# Editing a minibinder against a Longimicrobium PIN domain nuclease

The target was the PIN domain nuclease of a toxin-antitoxin system from Longimicrobium.

Target sequence: MNRVLLDTHTFLWLTLEDGRLSSAARAMIDAEDTRALVSIVSLWEIGIKSGIGKLDLPDDFDSFVAAELRKRAIAILDLELAHVYRVHALPLHHRDPFDRMLVAQSLAEGIPVVGRDRELDAYGVDRRW

Starting binder: MSEEEIFDKLFDEFKDESFDEMLEDIIEIMPKKGSNTITVDDMRELFKKFIKNFRKYLKEKLK

The predicted pose of the binder on its target:
């Protein structure tokens, strides 16, 4: 079973059925031998944006997430102390702290990231799009 | 600059300024659980705190 970590935008485009999700990314996420993961950090960012009115979800945050994770069999990648320690070692190529934590999780767990943002490449993550 | 663009800029700035506090809050929770893992339920309280602090930040910046 191959694991892939969805970045925040990829998770949103997948769950909101947004056309910005590439055909290749969709095929990769849907592959039978693949388990998609969403980071707890991405869920935190989505919850904040929804809570301050910056992101419109079709339901309240808790209901939306629970339904989409179940519907698509997406697992949550929890945050571990080892991930926090790795974020301190990251160079400052990208200043967004949520993205830096996601990168740290990807590197610590050896899990590729499905995401369109080429700026993540500077950290040496295995980014797929 | 539109009101939405100002809001976005302040949110990004607040995220950057909050980073160390976010890490400290996460680290504070772990020993209390006897675990090195933070779950979605644990994050819910941090999420509420973040929003409360961001709203305070907005009030100060938009005075």
């Amino acid at each position: 079973m191959n694991r892939v970590l969805l970045d925040t935008h990829t998770f949103l485009w997948l769950t909101l059925e947004d056309g910005r999700l590439s055909s290749a990314a969709r095929a990769m996420i849907d592959a039978e031998d693949t388990r998609a993961l969403v980071s707890i950090v991405s869920l935190w960012e989505i919850g904040i944006k929804s809570g301050i009115g910056k992101l419109d979800l079709p339901d309240d945050f808790d209901s939306f997430v629970a339904a989409e994770l179940r519907k698509r069999a997406i697992a949550i990648l929890d945050l571990e102390l080892a991930h926090v320690y790795r974020v301190h070692a990251l160079p400052l190529h990208h200043r967004d702290p949520f993205d830096r934590m996601l990168v740290a999780q990807s590197l610590a767990e050896g899990i590729p990231v499905v995401g369109r943002d080429r700026e993540l490449d500077a950290y040496g993550v295995d980014r797929r799009w | 600059m539109s009101e939405e663009e100002i809001f976005d800029k302040l949110f990004d700035e607040f995220k950057d300024e909050s980073f160390d506090e976010m890490l400290e809050d996460i680290i504070e929770i772990m020993p209390k659980k006897g675990s090195n893992t933070i779950t979605v339920d644990d994050m819910r309280e941090l999420f509420k705190k973040f929003i409360k602090n961001f709203r305070k930040y907005l009030k100060e910046k938009l005075k």

Every structure and outcome here was computed by a prediction model, and none was measured in the laboratory.

## Round 1: F11Y

F11, in the binder's first helix, packed against target I48, K49 and I52. The F11Y variant probably bound better, according to the prediction, and became the working design. Y11 kept those contacts and also reached target K54. Tyrosine likely suited this spot because its ring covered the isoleucines while its polar tip could sit near lysines.

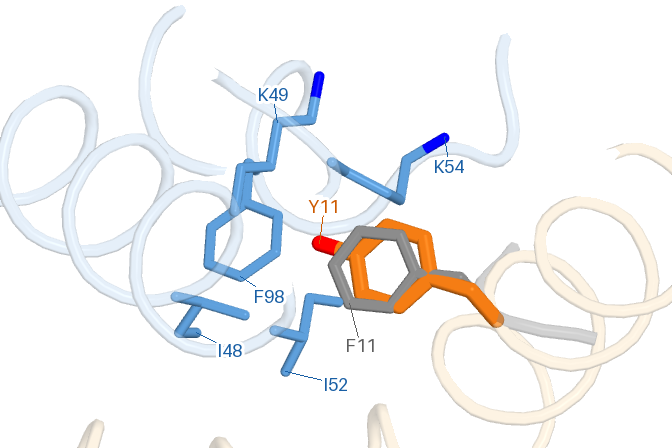
F11Y beside target I48, K49, I52, K54 and F98, with the old side chain gray, the new one orange and target residues blue. The close-ups each come from a single predicted structure, whose polar contacts are dashed; the text counts only contacts that most of the models share.

## Round 2: M30W+M43L

First-helix M30 rested on target E80 and L81, and second-helix M43 on target I40, L43, W44 and F61. One would expect this variant to bind about as tightly as the working design, which stayed unchanged. W30 traded L81 for target L79, L43 lost F61, and binder N36 lost its backbone hydrogen bond to L81. Either both hydrophobic replacements were tolerated or their effects offset each other.

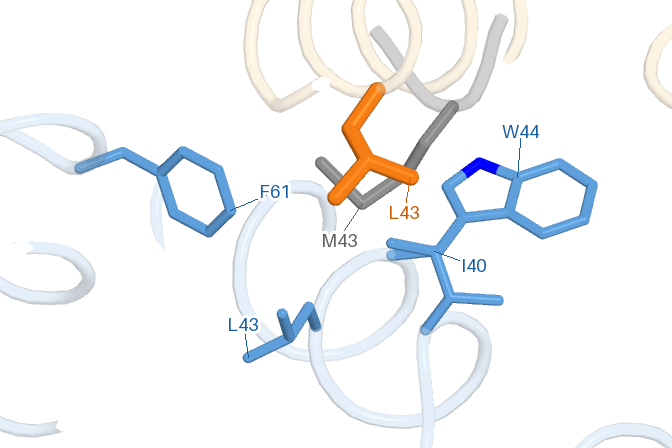
M43L with target I40, L43, W44 and F61.

## Round 3: I38V+I51G

I38, in the binder's loop, packed on target L79 and shared a backbone hydrogen bond with it. Second-helix I51 touched target I48, G51 and I52. Set against the working design, the variant was a weaker predicted binder and was dropped. V38 kept both interactions, but the new glycine only grazed I52. Glycine removes packing and destabilizes helices, making it the likelier cause, though neither edit was tested alone.

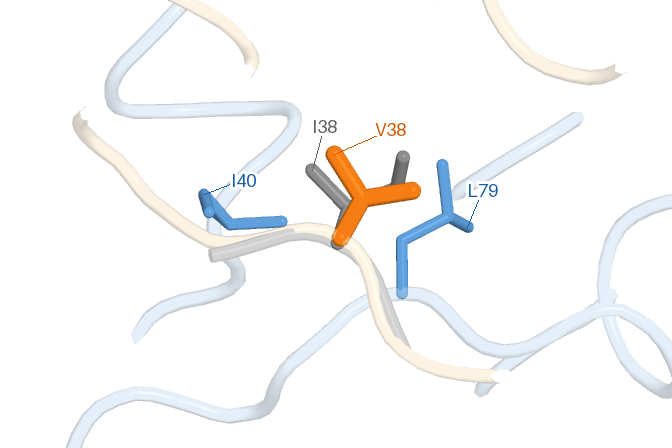
I38V with target I40 and L79.

## Round 4: F50L

F50, in the binder's second helix, lay against target I48. The F50L variant probably bound worse in the model and was set aside. L50 touched target W44 as well as I48, but binder M22 lost contact with target P97, and binder I51 with target G51. The larger ring may have supported the surrounding packing.

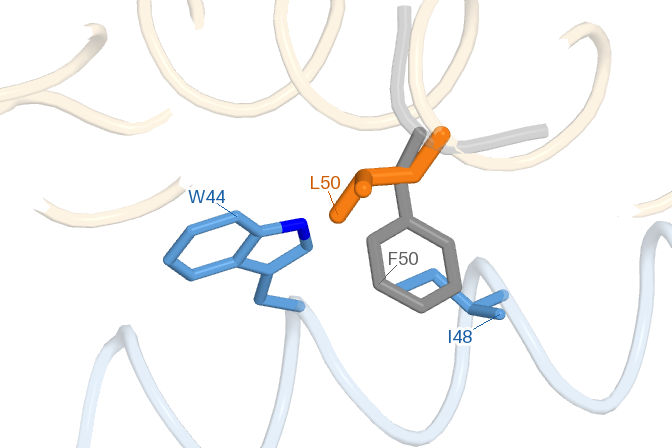
F50L with target W44 and I48.

## Round 5: L46M

Second-helix L46 packed against target W44. One would expect L46M to bind more tightly than the working design, and it was carried forward. M46 touched the same tryptophan and nothing new. Flexible methionine may have fitted the ring more comfortably, but the contacts did not explain the gain.

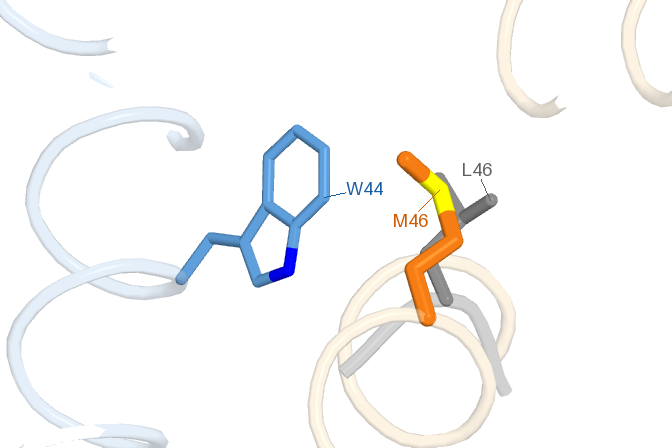
L46M with target W44.

## Round 6: Y11N

Binder Y11 covered target I48, K49, I52 and K54. Against the working design, Y11N was predicted to be a far weaker binder, so tyrosine stayed. The model could not place the binder reliably, leaving no new contacts to interpret. Short, polar asparagine presumably could not replace the ring on this hydrophobic patch.

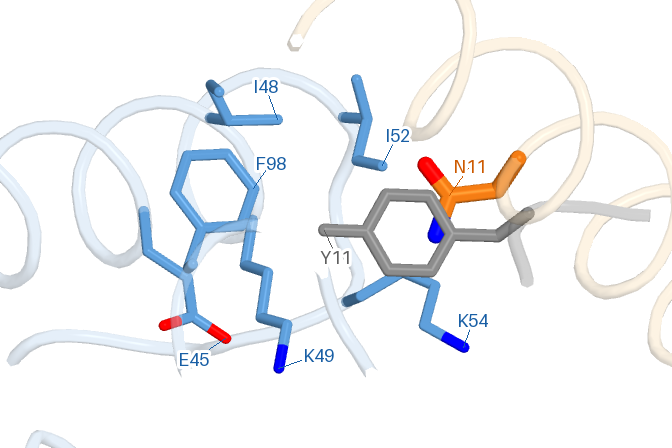
Y11N with target E45, I48, K49, I52, K54 and F98.

## Round 7: Y11H+F50Y+F54Y

Three binder rings changed together: Y11 on the patch just described, F50 on target I48, and second-helix F54 on target I52. Predicted binding was probably worse, and the edits were discarded. Both new tyrosines kept their predecessors' partners, but H11 held only I52, and binder F7 lost target I52 and K54. The smaller, more polar histidine was a plausible cause, although the added hydroxyls may also have mattered.

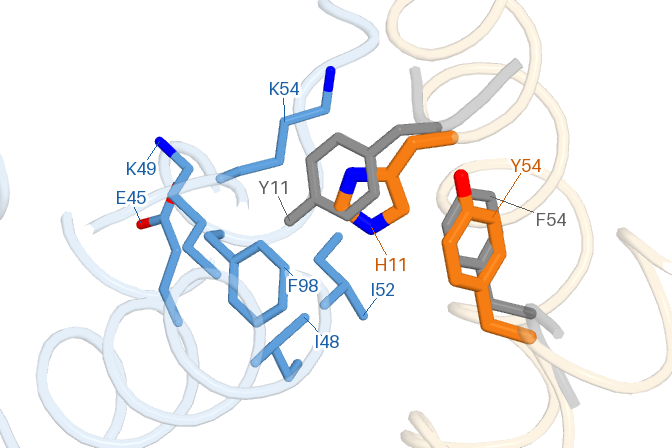
Y11H and F54Y with target E45, I48, K49, I52, K54 and F98.

## Round 8: D16L

First-helix D16 had formed a salt bridge with target R95 at the start, but by now only brushed R95 and P97. One would expect D16L to bind more tightly, and it joined the working design. L16 packed against P97. A nonpolar side chain probably made better use of the proline ring than a poorly paired charge had.

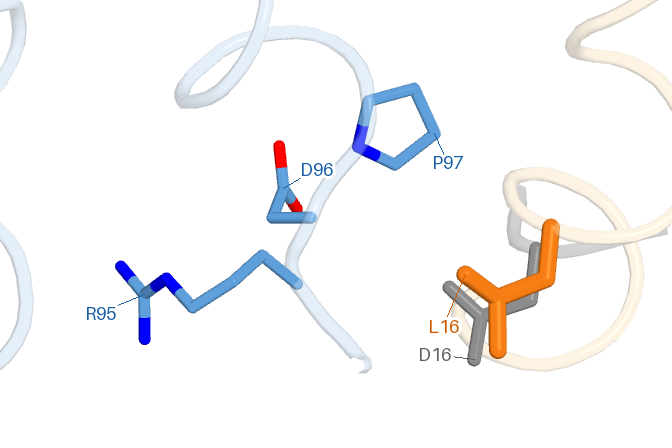
D16L with target R95, D96 and P97.

## Round 9: F47R

Second-helix F47 packed against target W44, G47, I48 and F61. Set against the working design, F47R was a stronger predicted binder and was kept. R47 gave up both aromatic partners, stayed against G47 and I48, and hydrogen-bonded to the backbone of G47. Arginine can pack with its stem while donating a hydrogen bond from its tip, which may have outweighed the lost contacts.

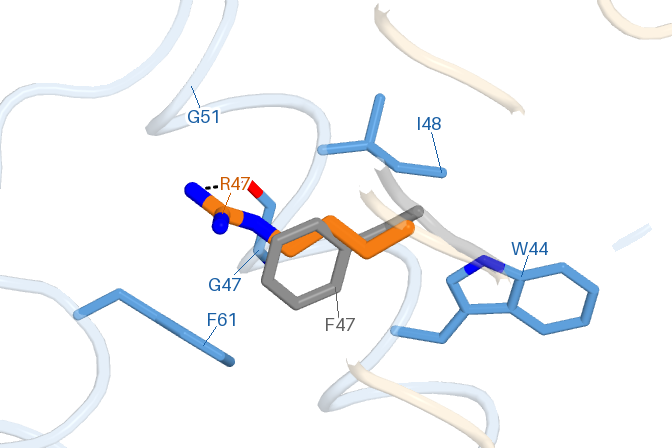
F47R with target W44, G47, I48, G51 and F61.

## Round 10: F19E+R44K+K48D

First-helix F19 lay on target V87, P97 and M101. In the binder's second helix, R44 formed a salt bridge with target D62, while K48 had no lasting partner. The variant probably bound better, as modelled, and all three edits were retained.

E19 kept P97 and gained packing and a salt bridge with target R100. K44 preserved the bridge to D62, and D48 remained unengaged. The new charge pair was a plausible source of the gain, but was never isolated. Binder R47 also lost its hydrogen bond, so that bond was apparently dispensable here.

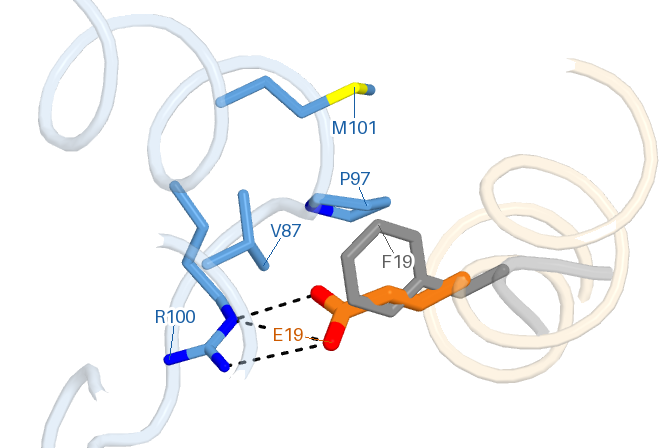
F19E with target V87, P97, R100 and M101.

## Round 11: Y11V

Binder Y11 still spanned target I48, K49, I52 and K54. One would expect Y11V to bind more weakly than the working design, and it was not adopted. V11 reached only I52, and a salt bridge gained between binder K15 and target E45 did not compensate. Together with the earlier edits here, this suggested that the site needed a large ring's reach as well as hydrophobicity.

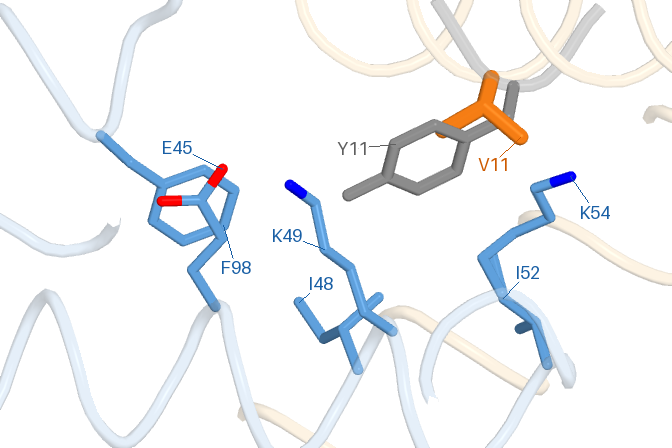
Y11V with target E45, I48, K49, I52, K54 and F98.

## Round 12: I26T

First-helix I26 touched target W44, L79 and V84. The I26T variant was predicted to be roughly an equivalent binder, so the working design stood. T26 lost V84 but kept the other two, while binder N36 and T37 gained packing on target L81 and D78, respectively. Threonine's branched shape may have preserved enough of isoleucine's fit.

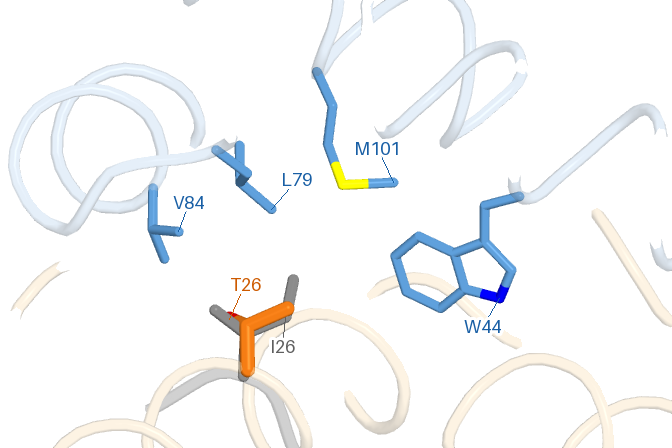
I26T with target W44, L79, V84 and M101.

## Round 13: I26R+N36L+K44Y

Binder I26 sat on that same hydrophobic patch, loop residue N36 made a backbone hydrogen bond to target L81, and binder K44 paired with target D62. The variant was predicted to bind far worse and was abandoned. No trustworthy arrangement of the complex emerged. A bulky charge among hydrophobic residues, an altered loop or the loss of a salt bridge could each have contributed.

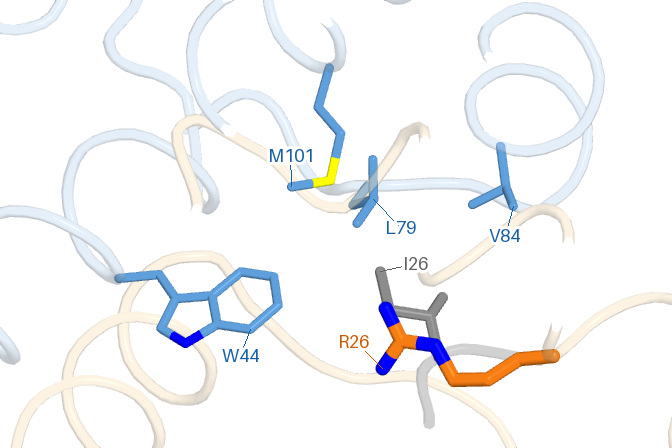
I26R, laid onto the earlier design's pose, with target W44, L79, V84 and M101.

## Round 14: P31K+M46L

P31, at the end of the binder's first helix, made no consistent target contact, while binder M46 rested on target W44. One would expect this variant to bind more tightly, and it became the working design.

K31 found no steady partner, and the restored L46 still touched W44. In the binder's loop, however, N36 gained packing on target L81, while T37 packed on target D78 and hydrogen-bonded to target E80. Removing the rigid proline may have let the loop settle. Since methionine had outperformed leucine in round 5, P31K seemed the likelier contributor, though it was not tested alone.

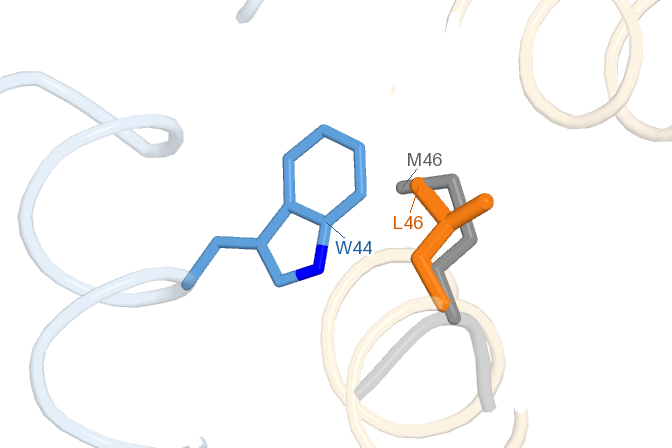
M46L with target W44.

## Round 15: I27L

First-helix I27 packed against target V84. Set against the working design, I27L was an approximately equal predicted binder, and isoleucine stayed. L27 made the same contact, suggesting that this spot was indifferent to where the side chain branched.

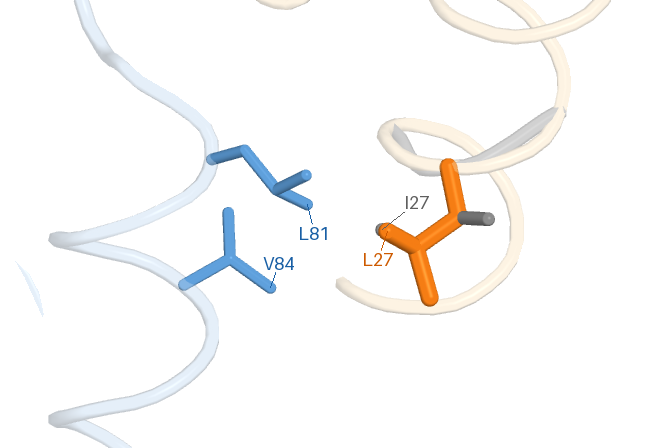
I27L with target L81 and V84.

## Round 16: L23Y+T39L

First-helix L23 touched target V87, and loop residue T39 scarcely reached target I40 and D78. Predicted binding was probably about equal, and neither edit was kept. Y23 added target H88 and M101, and L39 packed on D78. Meanwhile, binder L16, E19 and I27 lost packing on target D96, R100 and V84, respectively. The larger side chains seemed to redistribute contact without improving the fit.

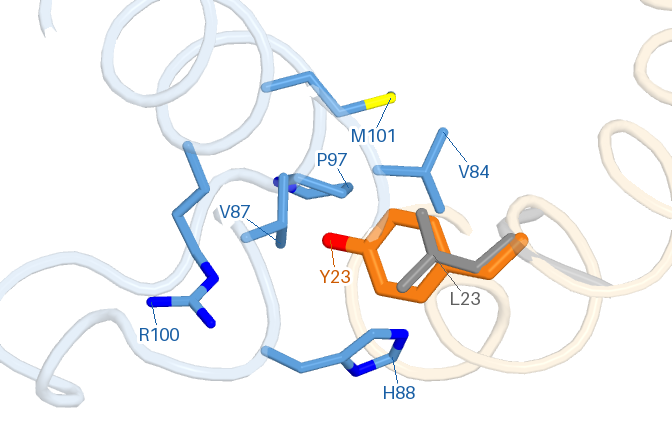
L23Y with target V84, V87, H88, P97, R100 and M101.

## The final design

The best design came from round 14 and carried F11Y+D16L+F19E+P31K+R44K+F47R+K48D. It was predicted to bind far better than the starting binder, with a confidently modelled interface.

Final binder: MSEEEIFDKLYDEFKLESEDEMLEDIIEIMKKKGSNTITVDDMKELRDKFIKNFRKYLKEKLK

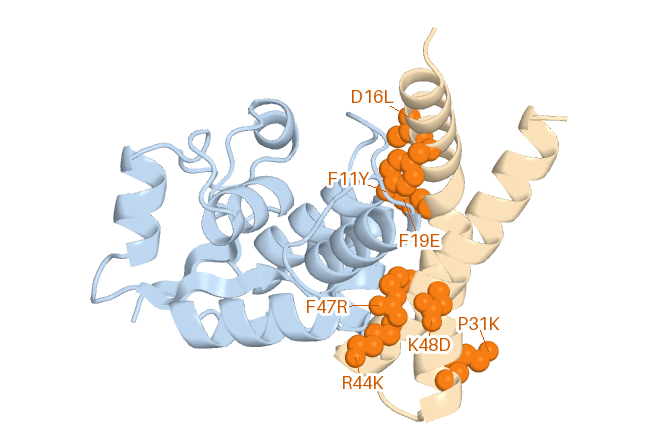
The whole final complex, with the target pale blue, the binder pale orange and side chains that differ from the start as orange spheres.

## What this target wants from a binder

The predictions favored broad hydrophobic cover of target I48 and I52. Binder position 11 was the most clearly sensitive, doing best with tyrosine, supported by F7, F50, I51 and F54. Target W44 was covered by binder M22, I26, M43 and L46, with some latitude at positions 26, 43 and 46.

Around this core, the predictions favored leucine at binder position 16 and arginine at 47. The best design also paired binder D8, K15, E19 and K44 with target K54, D96, R100 and D62, respectively, though no bridge was tested alone. Its loop made backbone hydrogen bonds to target L79 and L81, perhaps helped by having no proline at binder position 31.

The predictions argued against small side chains at binder position 11 and leucine at 50. Histidine at 11, glycine at 51 and arginine at 26 also looked worth avoiding, although each appeared only alongside other edits.